The target, an OsmC family protein (the chain shown may be one domain of it): MTTPTTPTELWVQRTGTRRYTGHSSRGAEVLIGSEDVEGVFTPGELLKIALGACTGMSSDKPLSRRLGDDYDATIRVSGPADRENEVYPVLSEILEVDLSELDAEAAQRLLVVVERAVEAVCTVGRTIKAGAEVNLAIETD
The starting binder, a 73-residue minibinder: GPPDNYVEMIIEDGQSIARMVLSDGRTVDLPVYPNDDKEEVLADILDIFRRMMPDESEEAYRAFEARARRALQ

Backbone model:
């Protein structure tokens, strides 16, 4: 049925004071740092970007089936930190997509299908809503 | 044997719903409207099934497709 694939490895390497670079074994990189550093994402921003991208990817087939493979969409993401508790208590997404080429009933049906697809298959969103167990091991040598 | 994946049609508050029932106990509800293109509804169902059950064999997928198509008839 499937050829086993090597799981993607992920690591984050310190590159300077409050600066890190994320890597994947597939060659992807992302620059990470504090809010005052130009050209990088903060960890909180990447969390929100990951959520938005997952929503977009979860909605892609129902949208592209109706709108064509070249449709445009933007997911706006937000979530202010609760600084006292160091969490994001609310994360918000707005999926922006032009449905004007569809009649009103078709557009409304599509919105429901998209909502149900995202609820069912967006792993990032489902993980955040469930709360994941996080384990840290420190290895020294 | 193990539970099958299937679709059942139900009515809630006057709304026709295609309920996907997955072998692992999960369900997904999609509304079905009177003028829907049934092939489009089926495509939406199958896309979700592939995403939620990526390890199912092609034969299990085809069996689910046949059951879903029959349910939507």
């Amino acid at each position: 049925m499937t050829t086993p694939t090597t799981p993607t490895e992920l690591w984050v390497q310190r590159t300077g004071t409050r600066r890190y670079t994320g890597h994947s074994s597939r060659g992807a990189e992302v620059l990470i740092g504090s809010e005052d550093v130009e050209g990088v994402f903060t960890p909180g921003e990447l969390l929100k970007i990951a959520l938005g991208a997952c929503t977009g990817m979860s909605s892609d087939k129902p949208l592209s089936r109706r709108l064509g493979d070249d449709y445009d969409a933007t997911i706006r993401v937000s979530g202010p930190a609760d600084r006292e508790n160091e969490v994001y208590p609310v994360l918000s997404e707005i999926l922006e997509v032009d449905l004007s080429e569809l009649d009103a009933e078709a557009a409304q049906r599509l919105l429901v299908v998209v909502e149900r697809a995202v609820e069912a298959v967006c792993t990032v969103g489902r993980t955040i809503k469930a709360g994941a167990e996080v384990n840290l091991a420190i290895e020294t040598d | 044997g193990p539970p099958d994946n299937y679709v059942e049609m139900i009515i809630e508050d006057g709304q026709s719903i295609a309920r996907m029932v997955l072998s692992d106990g999960r369900t997904v509800d999609l509304p079905v409207y009177p003028n829907d293109d049934k092939e489009e509804v089926l495509a939406d169902i199958l896309d979700i099934f592939r995403r939620m059950m990526p390890d199912e064999s092609e034969e299990a997928y085809r069996a689910f497709e046949a059951r879903a198509r029959r349910a939507l008839q």

OsmC family proteins include bacterial enzymes that break down organic peroxides. The site considered here lies on the target's helices and is rich in positive charge: Arg65, Arg66, Arg109, Arg116 and Arg126, with Lys61 nearby. Between these sit small or nonpolar residues such as Val112, Val113, Ala117, Ala120 and Val121. The binder met this surface with its third strand (Val28 to Pro31), the loop after it (Tyr33, Asp36) and one face of its first helix (Glu40 to Arg51).

Every structure here is a computed model, and every effect reported rests on how a structure prediction model scored the interface, not on a measurement. Each candidate was built on the running best and replaced it only if predicted to be better.

The first candidate put glutamate in place of Asp29, threonine in place of Ile48 and alanine in place of Arg51. Asp29 made a backbone hydrogen bond to target Arg116, while on the first helix Ile48 packed against target Ala117 and Arg51 against target Val121. Following these three replacements, the binder was predicted to bind far less tightly. The model gave no reliable placement, so new contacts cannot be read. Threonine is more polar than isoleucine, which may have weakened the contact with Ala117.

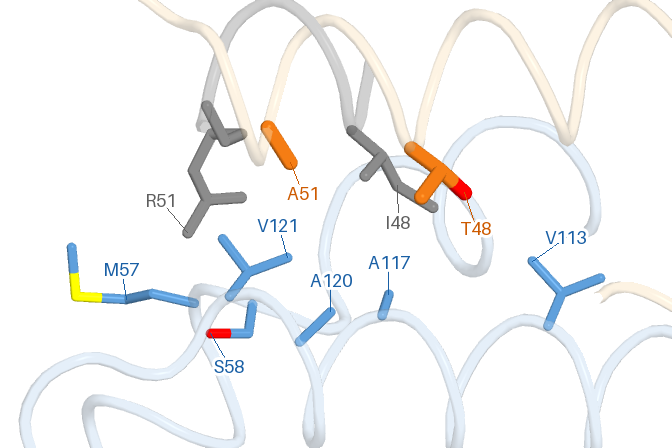
Close-up of alanine in place of Arg51 and threonine in place of Ile48, with the old side chains gray, the new ones orange and target residues blue, including Ala117 and Val121. Dashes in these pictures mark polar contacts in a single prediction; the text goes by what most predictions agree on, which may be fewer bonds.

Next came methionine in place of Val28, valine in place of Leu30 and glutamate in place of Asp44. Val28 packed on target Ala120, Leu30 on target Arg116, and Asp44 formed salt bridges with target Arg65 and Arg66 while touching Val113. Honestly, the triple mutant looked like a large step backward in the prediction. Its pose was too uncertain to interpret. Glutamate keeps the negative charge, so loss of charge cannot be the explanation at position 44; its extra length may have mattered.

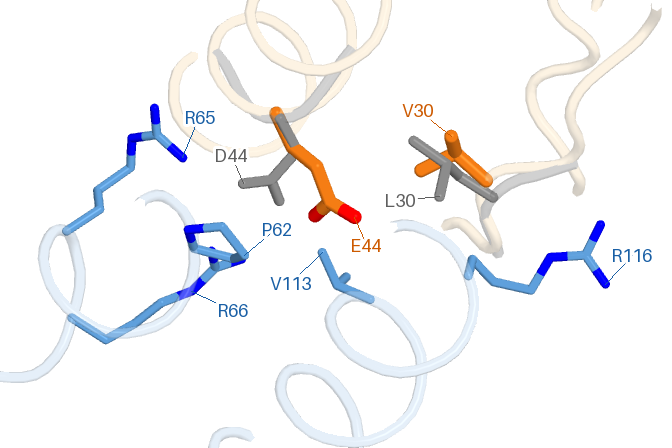
Close-up of glutamate in place of Asp44 and valine in place of Leu30, laid onto the earlier design's pose, near target Arg65, Arg66, Val113 and Arg116.

The third candidate carried aspartate in place of Leu30, phenylalanine in place of Tyr33, arginine in place of Asp36 and asparagine in place of Asp44. Leu30 and Asp44 had the roles just described; in the loop, Tyr33 packed on target Arg109 and Asp36 formed a salt bridge with it. Scoring the four together suggested much poorer predicted binding, again without a trustworthy pose. Arginine at 36 would place positive charge near Arg109, a likely source of repulsion, though the four changes cannot be separated.

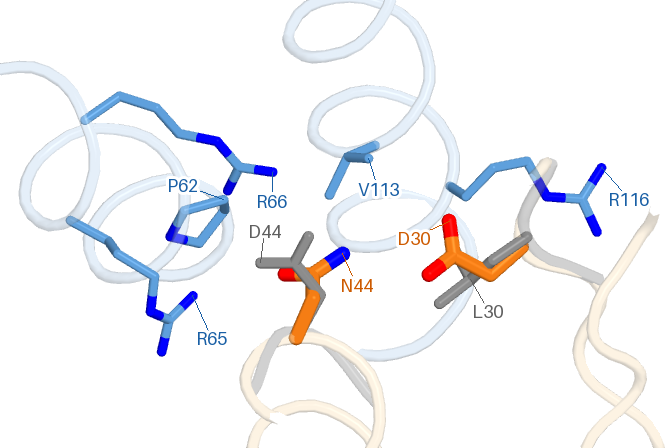
Close-up of asparagine in place of Asp44 and aspartate in place of Leu30, laid onto the earlier design's pose, near target Arg65, Arg66, Val113 and Arg116.

Then valine replaced Ile11, tryptophan replaced Asn35 and glutamine replaced Arg51. Neither Ile11 nor Asn35 had a steady contact with the target; Arg51 packed on target Val121. I'd call this trio a predicted winner for binding the target, and it became the running best. Trp35 now packed on target Glu105, and Gln51 kept the contact with Val121. Elsewhere, Glu40 gained a salt bridge with Arg65 and Val41 packed on Arg109, while Tyr33 lost its packing there. The large aromatic side chain at 35 probably helped by adding contact surface, but the trio was tested only as a set.

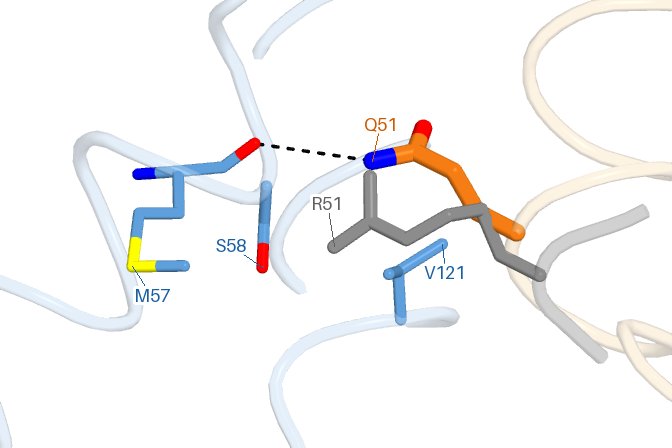
Close-up of glutamine in place of Arg51, with target Met57, Ser58 and Val121.

On that background, asparagine took the place of Asp44 and glutamate the place of Asp47. Asp44 now had salt bridges with target Arg65, Arg66 and Arg109; Asp47 paired with Arg65 and packed on Lys61. Flag on this pair: possible affinity loss, and a large one by prediction. No dependable pose emerged. Asparagine is neutral, so it could not have kept the salt bridges of Asp44, a plausible part of the cause.

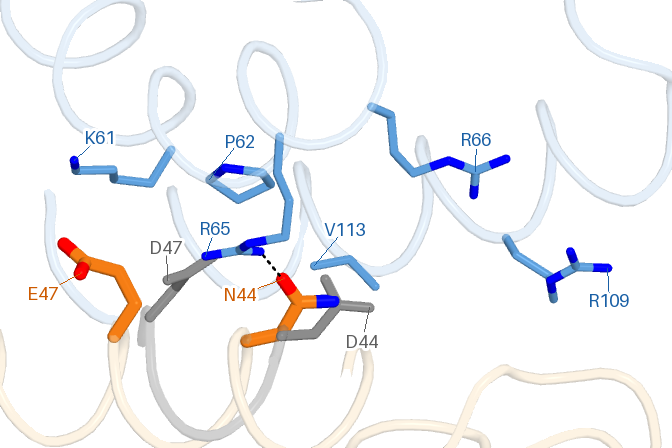
Close-up of asparagine in place of Asp44 and glutamate in place of Asp47, near target Lys61, Arg65, Arg66, Arg109 and Val113.

A broader set along the same helix followed: valine in place of Glu40, proline in place of Ala43, glutamate in place of Asp44 and asparagine in place of Asp47. Glu40 formed salt bridges with target Arg65 and Arg66, Ala43 packed on Arg65, and the two aspartates were as before. Following these replacements, the binder was predicted to bind far less tightly, with its placement unresolved. Two negative charges facing a positive surface were gone, and proline tends to disrupt helices; either could have contributed.

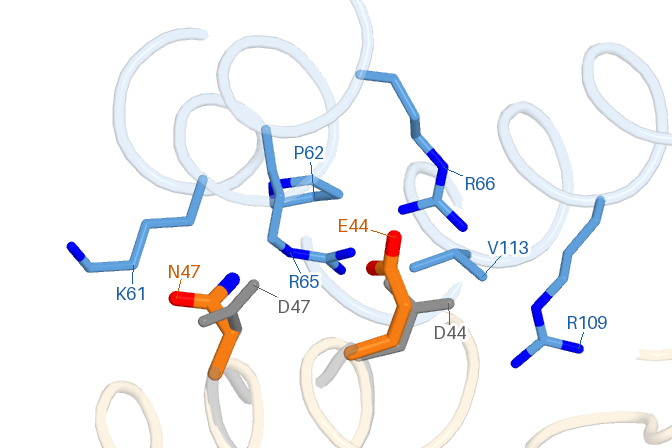
Close-up of glutamate in place of Asp44 and asparagine in place of Asp47, laid onto the earlier design's pose, near target Lys61, Arg65, Arg66 and Arg109.

Attention moved to aromatic residues, with tryptophan in place of Tyr33 and tyrosine in place of Phe64. Tyr33 made only slight contact with target Gln108 and Val112, and Phe64, on the second helix, had no steady contact. Honestly, the double mutant looked like an improvement in the prediction, and it was carried forward. Trp33 packed on Gln108 and Arg109, perhaps because its larger ring system offers more surface. Tyr64 still touched nothing steadily, and its share of the gain is unknown.

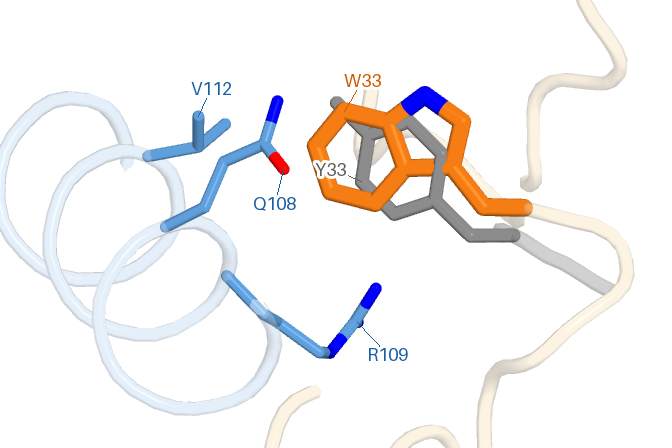
Close-up of tryptophan in place of Tyr33, with target Gln108, Arg109 and Val112.

The next candidate had asparagine in place of Trp35 and glutamate in place of Ala43. Trp35 packed on target Glu105 and Ala43 on target Arg65. Scoring the pair suggested poorer predicted binding. Asn35 kept only a trace of contact with Glu105, while Glu43 still packed on Arg65. The smaller side chain at 35 probably gave up useful surface.

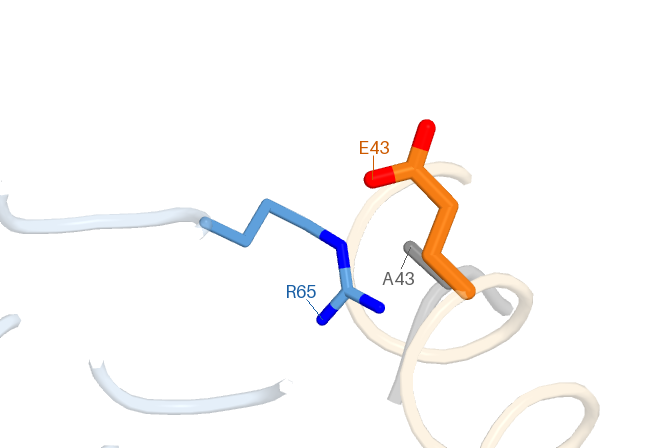
Close-up of glutamate in place of Ala43, beside target Arg65.

Alanine in place of Asp29, glutamate in place of Asp44 and glutamate in place of Asp47 were then combined. Asp29 supplied its backbone hydrogen bond to target Arg116, Asp44 paired with Arg66 and Arg109, and Asp47 with Arg65. I'd call this set a heavy loser for binding by prediction. Yet Ala29 kept the backbone bond, Glu44 paired with Arg65 and Arg109, and Glu47 kept its partner. What disappeared was the packing of Trp35 on Glu105 and Val41 on Arg109. The longer acids may have shifted the fit, but the contacts do not fully explain so large a drop.

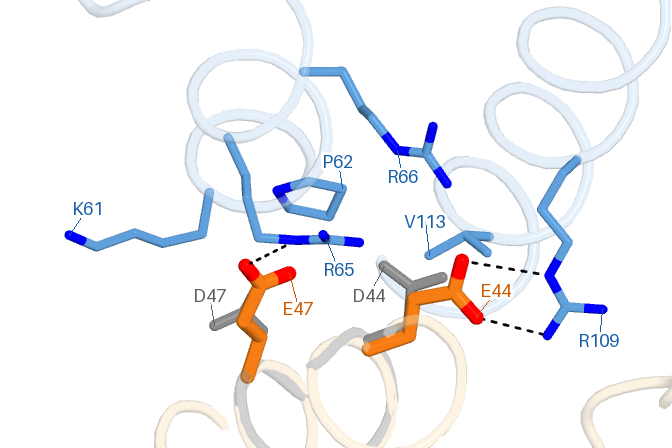
Close-up of glutamates in place of Asp44 and Asp47, near target Lys61, Arg65, Arg66, Arg109 and Val113.

Asparagine in place of Trp35 returned, now with arginine in place of Glu12. Glu12, on the first strand, had no steady target contact; Trp35 still packed on target Glu105. Flag on this pair: possible affinity loss, in the model's estimate. Arg12 remained without a contact and Asn35 had none either. Lost aromatic surface at 35 is again the likeliest reason, though Arg12 cannot be excluded.

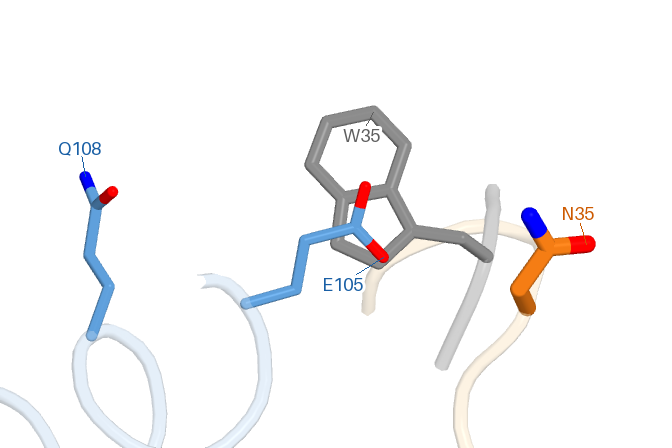
Close-up of asparagine in place of Trp35, with target Glu105 and Gln108.

A gentler candidate paired glutamine in place of Asp29 with glutamate in place of Asp47. The first residue offered its backbone hydrogen bond to target Arg116, the second its salt bridge with Arg65 and packing on Lys61. Following these replacements, the binder was predicted to bind about as tightly as the running best, which stayed in place. Gln29 kept the backbone bond, and Glu47 kept the salt bridge and packed on both Lys61 and Arg65. Retained charge at 47 fits the unchanged result.

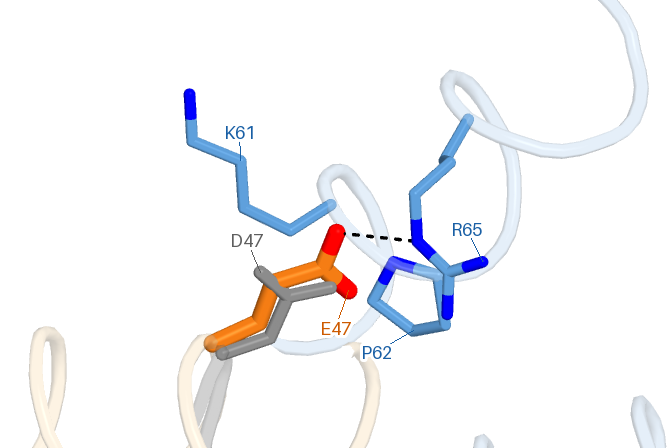
Close-up of glutamate in place of Asp47, with target Lys61, Pro62 and Arg65.

Four helix replacements came next: glutamate for Val41, glutamate for Asp47, phenylalanine for Ile48 and glutamine for Met52. Val41 packed on target Arg109, Ile48 on Ala117 and Met52 on Ala120, with Asp47 as before. Honestly, the quadruple mutant looked like a large step backward in the prediction, and no firm pose was found. Glutamine is more polar than methionine and may suit Ala120 less well, but nothing isolates that effect.

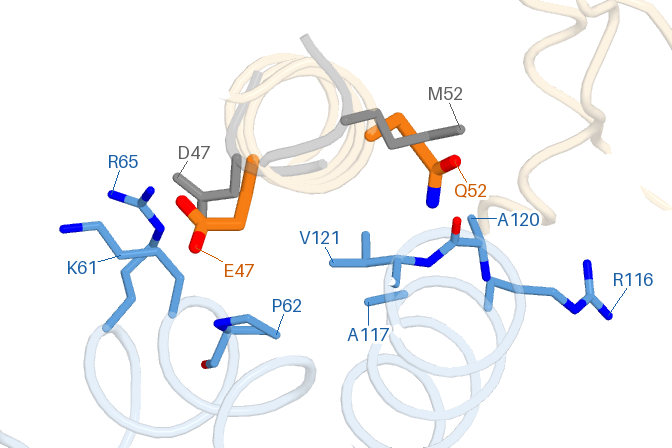
Close-up of glutamate in place of Asp47 and glutamine in place of Met52, laid onto the earlier design's pose, near target Lys61, Arg65, Ala120 and Val121.

Histidine in place of Trp35 was joined with tyrosine in place of Glu40. Trp35 packed on target Glu105; Glu40 packed on Arg66 and formed a salt bridge with it. Scoring the pair suggested much poorer predicted binding. His35 had no steady contact, and Tyr40 packed on Arg65 and Arg66 but without a salt bridge. Contacts from Pro31, Asp36 and Val41 to Arg109 also vanished. Loss of negative charge at 40 probably contributed.

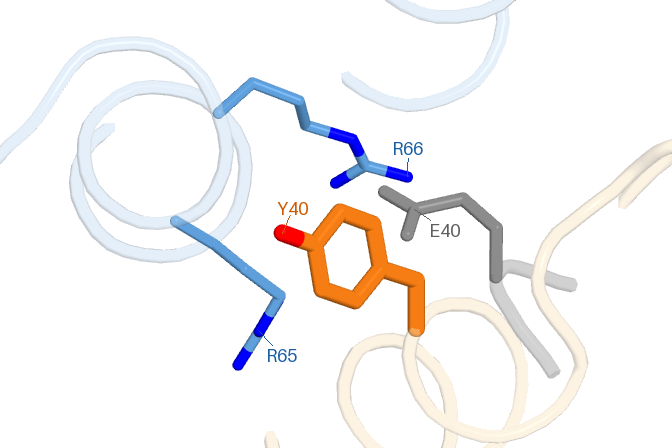
Close-up of tyrosine in place of Glu40, with target Arg65 and Arg66.

Serine in place of Asp29 and arginine in place of Glu40 made the following candidate. Asp29 gave the backbone hydrogen bond to target Arg116, and Glu40 the salt bridge with Arg66. I'd call the pair a clear loser for binding by prediction, by a wide margin. The placement was too doubtful to read. Arginine at 40 would set positive charge against positive charge, a likely penalty.

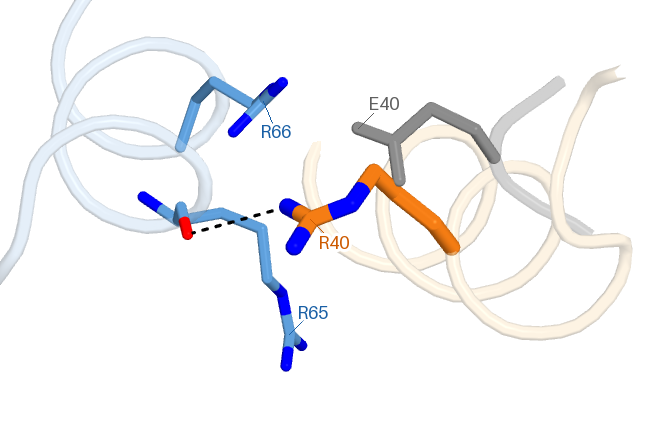
Close-up of arginine in place of Glu40, with target Arg65 and Arg66.

Two tyrosines were then tried, in place of Asp36 and Val41. Asp36 packed on target Arg109 and formed a salt bridge with it; Val41 packed on the same arginine. Flag on this pair: possible affinity loss, predicted to be large. Tyr36 made only light contact with Arg109, and Tyr41 only light contact with Val113. Pro31 gained packing on Arg116 but lost its backbone hydrogen bond to Arg109, and Asp44 lost its salt bridge there. The two bulky side chains may have fitted poorly around Arg109.

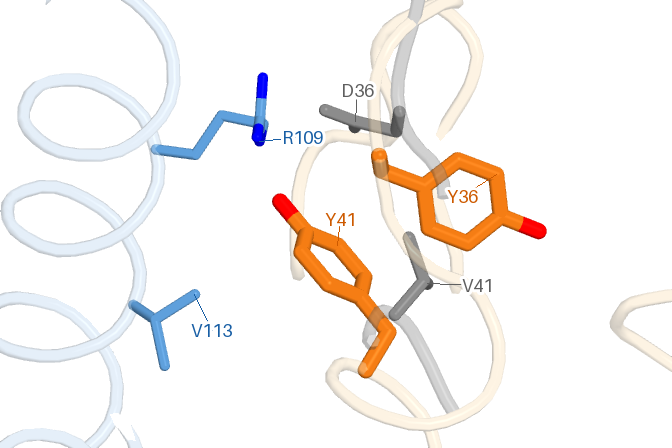
Close-up of tyrosines in place of Asp36 and Val41, with target Arg109 and Val113.

Another candidate took glutamine in place of Arg26 and glutamates in place of Asp44 and Asp47. Arg26, on the third strand, had no steady contact; the aspartates held their salt bridges with target Arg66 and Arg109, and with Arg65. Following these replacements, the binder was predicted to bind far less tightly, in no settled pose. Glutamate at 47 had been tolerated alongside Gln29, so suspicion falls more on position 44, where extra length may be unwelcome, or on position 26.

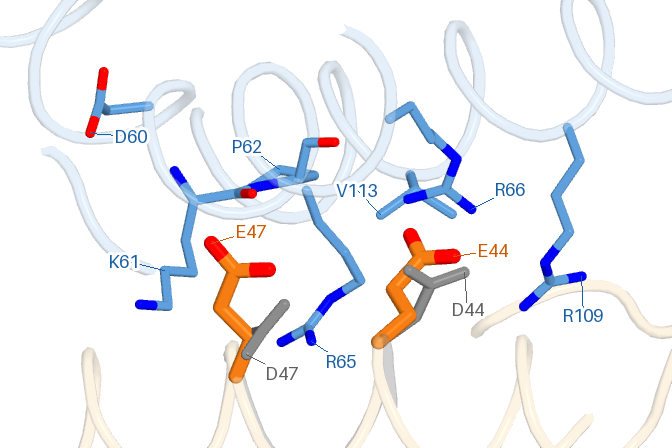
Close-up of glutamates in place of Asp44 and Asp47, laid onto the earlier design's pose, near target Lys61, Arg65, Arg66 and Arg109.

Glutamate in place of Val28 came with tryptophans in place of Glu40 and Asp44. Val28 lightly touched target Arg116 and Ala120, while the two acids held salt bridges with Arg66 and, for Asp44, Arg109 as well. Honestly, the triple mutant looked like a large step backward in the prediction, without a credible pose. Tryptophan carries no charge to balance the arginines, which probably hurt.

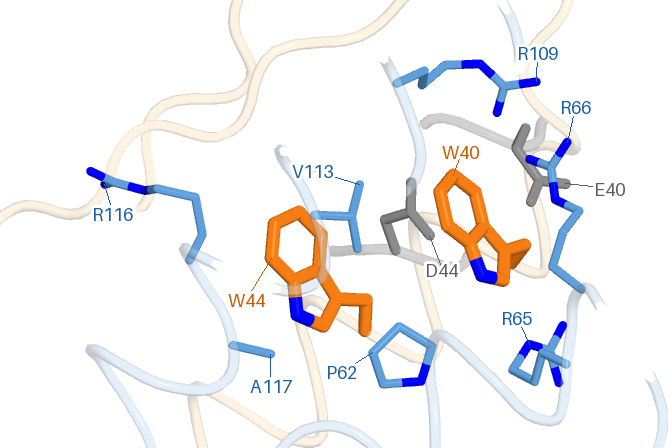
Close-up of tryptophans in place of Asp44 and Glu40, near target Arg65, Arg66, Arg109 and Val113.

The next set was asparagine in place of Asp24, glutamine in place of Asp29, tyrosine in place of Trp33 and serine in place of Asp36. Asp24 had no steady contact, Asp29 gave its backbone bond to target Arg116, Trp33 packed on Gln108 and Arg109, and Asp36 had its salt bridge with Arg109. Scoring the four suggested better predicted binding, and they became the running best. Gln29 kept the backbone bond, Tyr33 packed on Arg109, and Ser36 barely reached it. The side chain of Arg26 gained a hydrogen bond to the backbone of Ala120, though it also sat close to the like-charged Arg126. That new bond may have helped offset the lost salt bridge, but the contacts do not settle it.

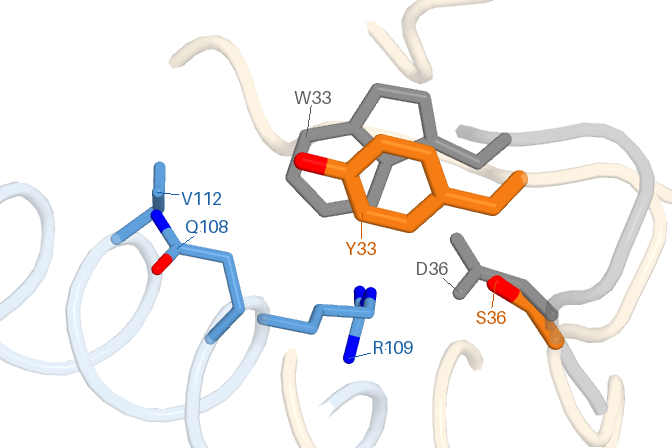
Close-up of tyrosine in place of Trp33 and serine in place of Asp36, with target Gln108, Arg109 and Val112.

The last candidate placed tyrosine at Trp35, isoleucine at Ala43 and tyrosine at Asp47. Trp35 packed on target Glu105, Ala43 on Arg65, and Asp47 packed on Lys61 and paired with Arg65. I'd call this trio a strong loser for binding by prediction. Tyr35 only grazed Glu105; Ile43 still packed on Arg65; Tyr47 packed on Lys61 and Pro62 and its side chain bonded to the backbone of Ser58. Asp44 switched its salt bridge from Arg109 to Arg65, and Glu40 stopped packing on Arg66. Losing the negative charge at 47 may have outweighed the new contacts.

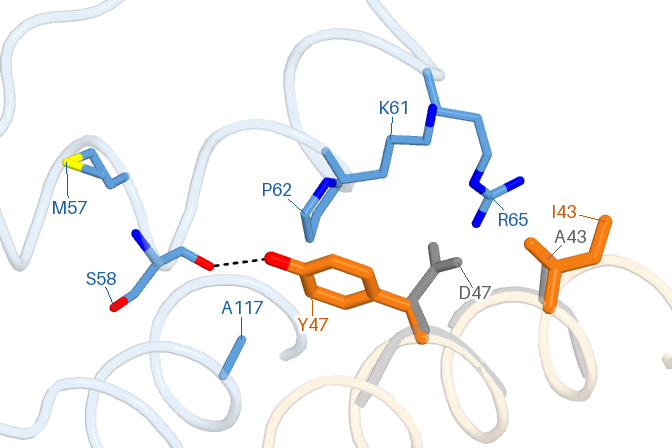
Close-up of tyrosine in place of Asp47 and isoleucine in place of Ala43, near target Ser58, Lys61, Pro62 and Arg65.

The overall best was therefore the candidate with Asn24, Gln29, Tyr33 and Ser36, which also carried Val11, Trp35, Gln51 and Tyr64 from earlier rounds. It was predicted to bind far better than the starting design, through a confidently modelled interface.

The final binder: GPPDNYVEMIVEDGQSIARMVLSNGRTVQLPVYPWSDKEEVLADILDIFRQMMPDESEEAYRAYEARARRALQ

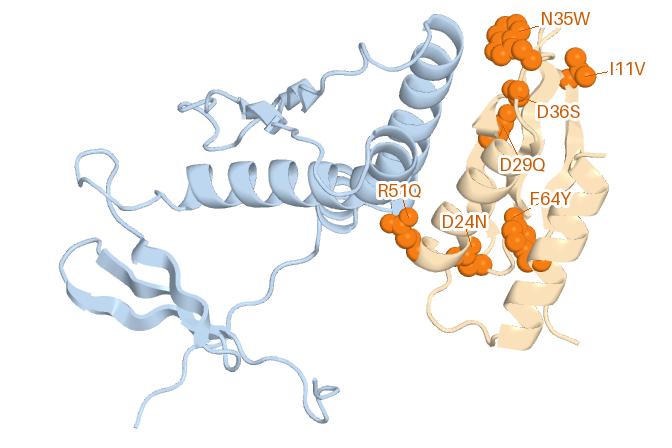
The whole final complex, with the target pale blue, the binder pale orange and the side chains that differ from the start shown as orange spheres.

What the predictions favor for this target is, first, negative charge on the binder's first helix, facing the arginines. Glu40 pairs with target Arg66, Asp44 with Arg66 and Arg109, and Asp47 with Arg65. Position 44 looks the strictest: glutamate, asparagine and tryptophan all appeared only in much weaker candidates, though never alone. Position 47 accepted glutamate in one neutral pair. At 40, neutral or positive replacements are best avoided.

Second, they favor a large aromatic residue at 35, where tryptophan packs on target Glu105; asparagine, histidine and tyrosine all came with weaker predictions. Position 33 is more flexible, since both tyrosine and tryptophan appeared in improved designs. Position 36 tolerated serine despite the lost salt bridge, whereas arginine and tyrosine there came in poor combinations.

Third, nonpolar side chains at 30, 41, 48 and 52 fill in between the charges, packing on target Arg116, Arg109, Ala117 and Ala120. Every set that altered them fared much worse, even when the newcomer was also nonpolar, so shape may matter too. Small Ala43 is also worth keeping, though its replacements were never tested alone. At 29 the useful contact comes from the backbone, and glutamine is acceptable there; at 51, glutamine can keep the contact with Val121. Above all, the predictions advise against placing new positive charge opposite this arginine-rich surface.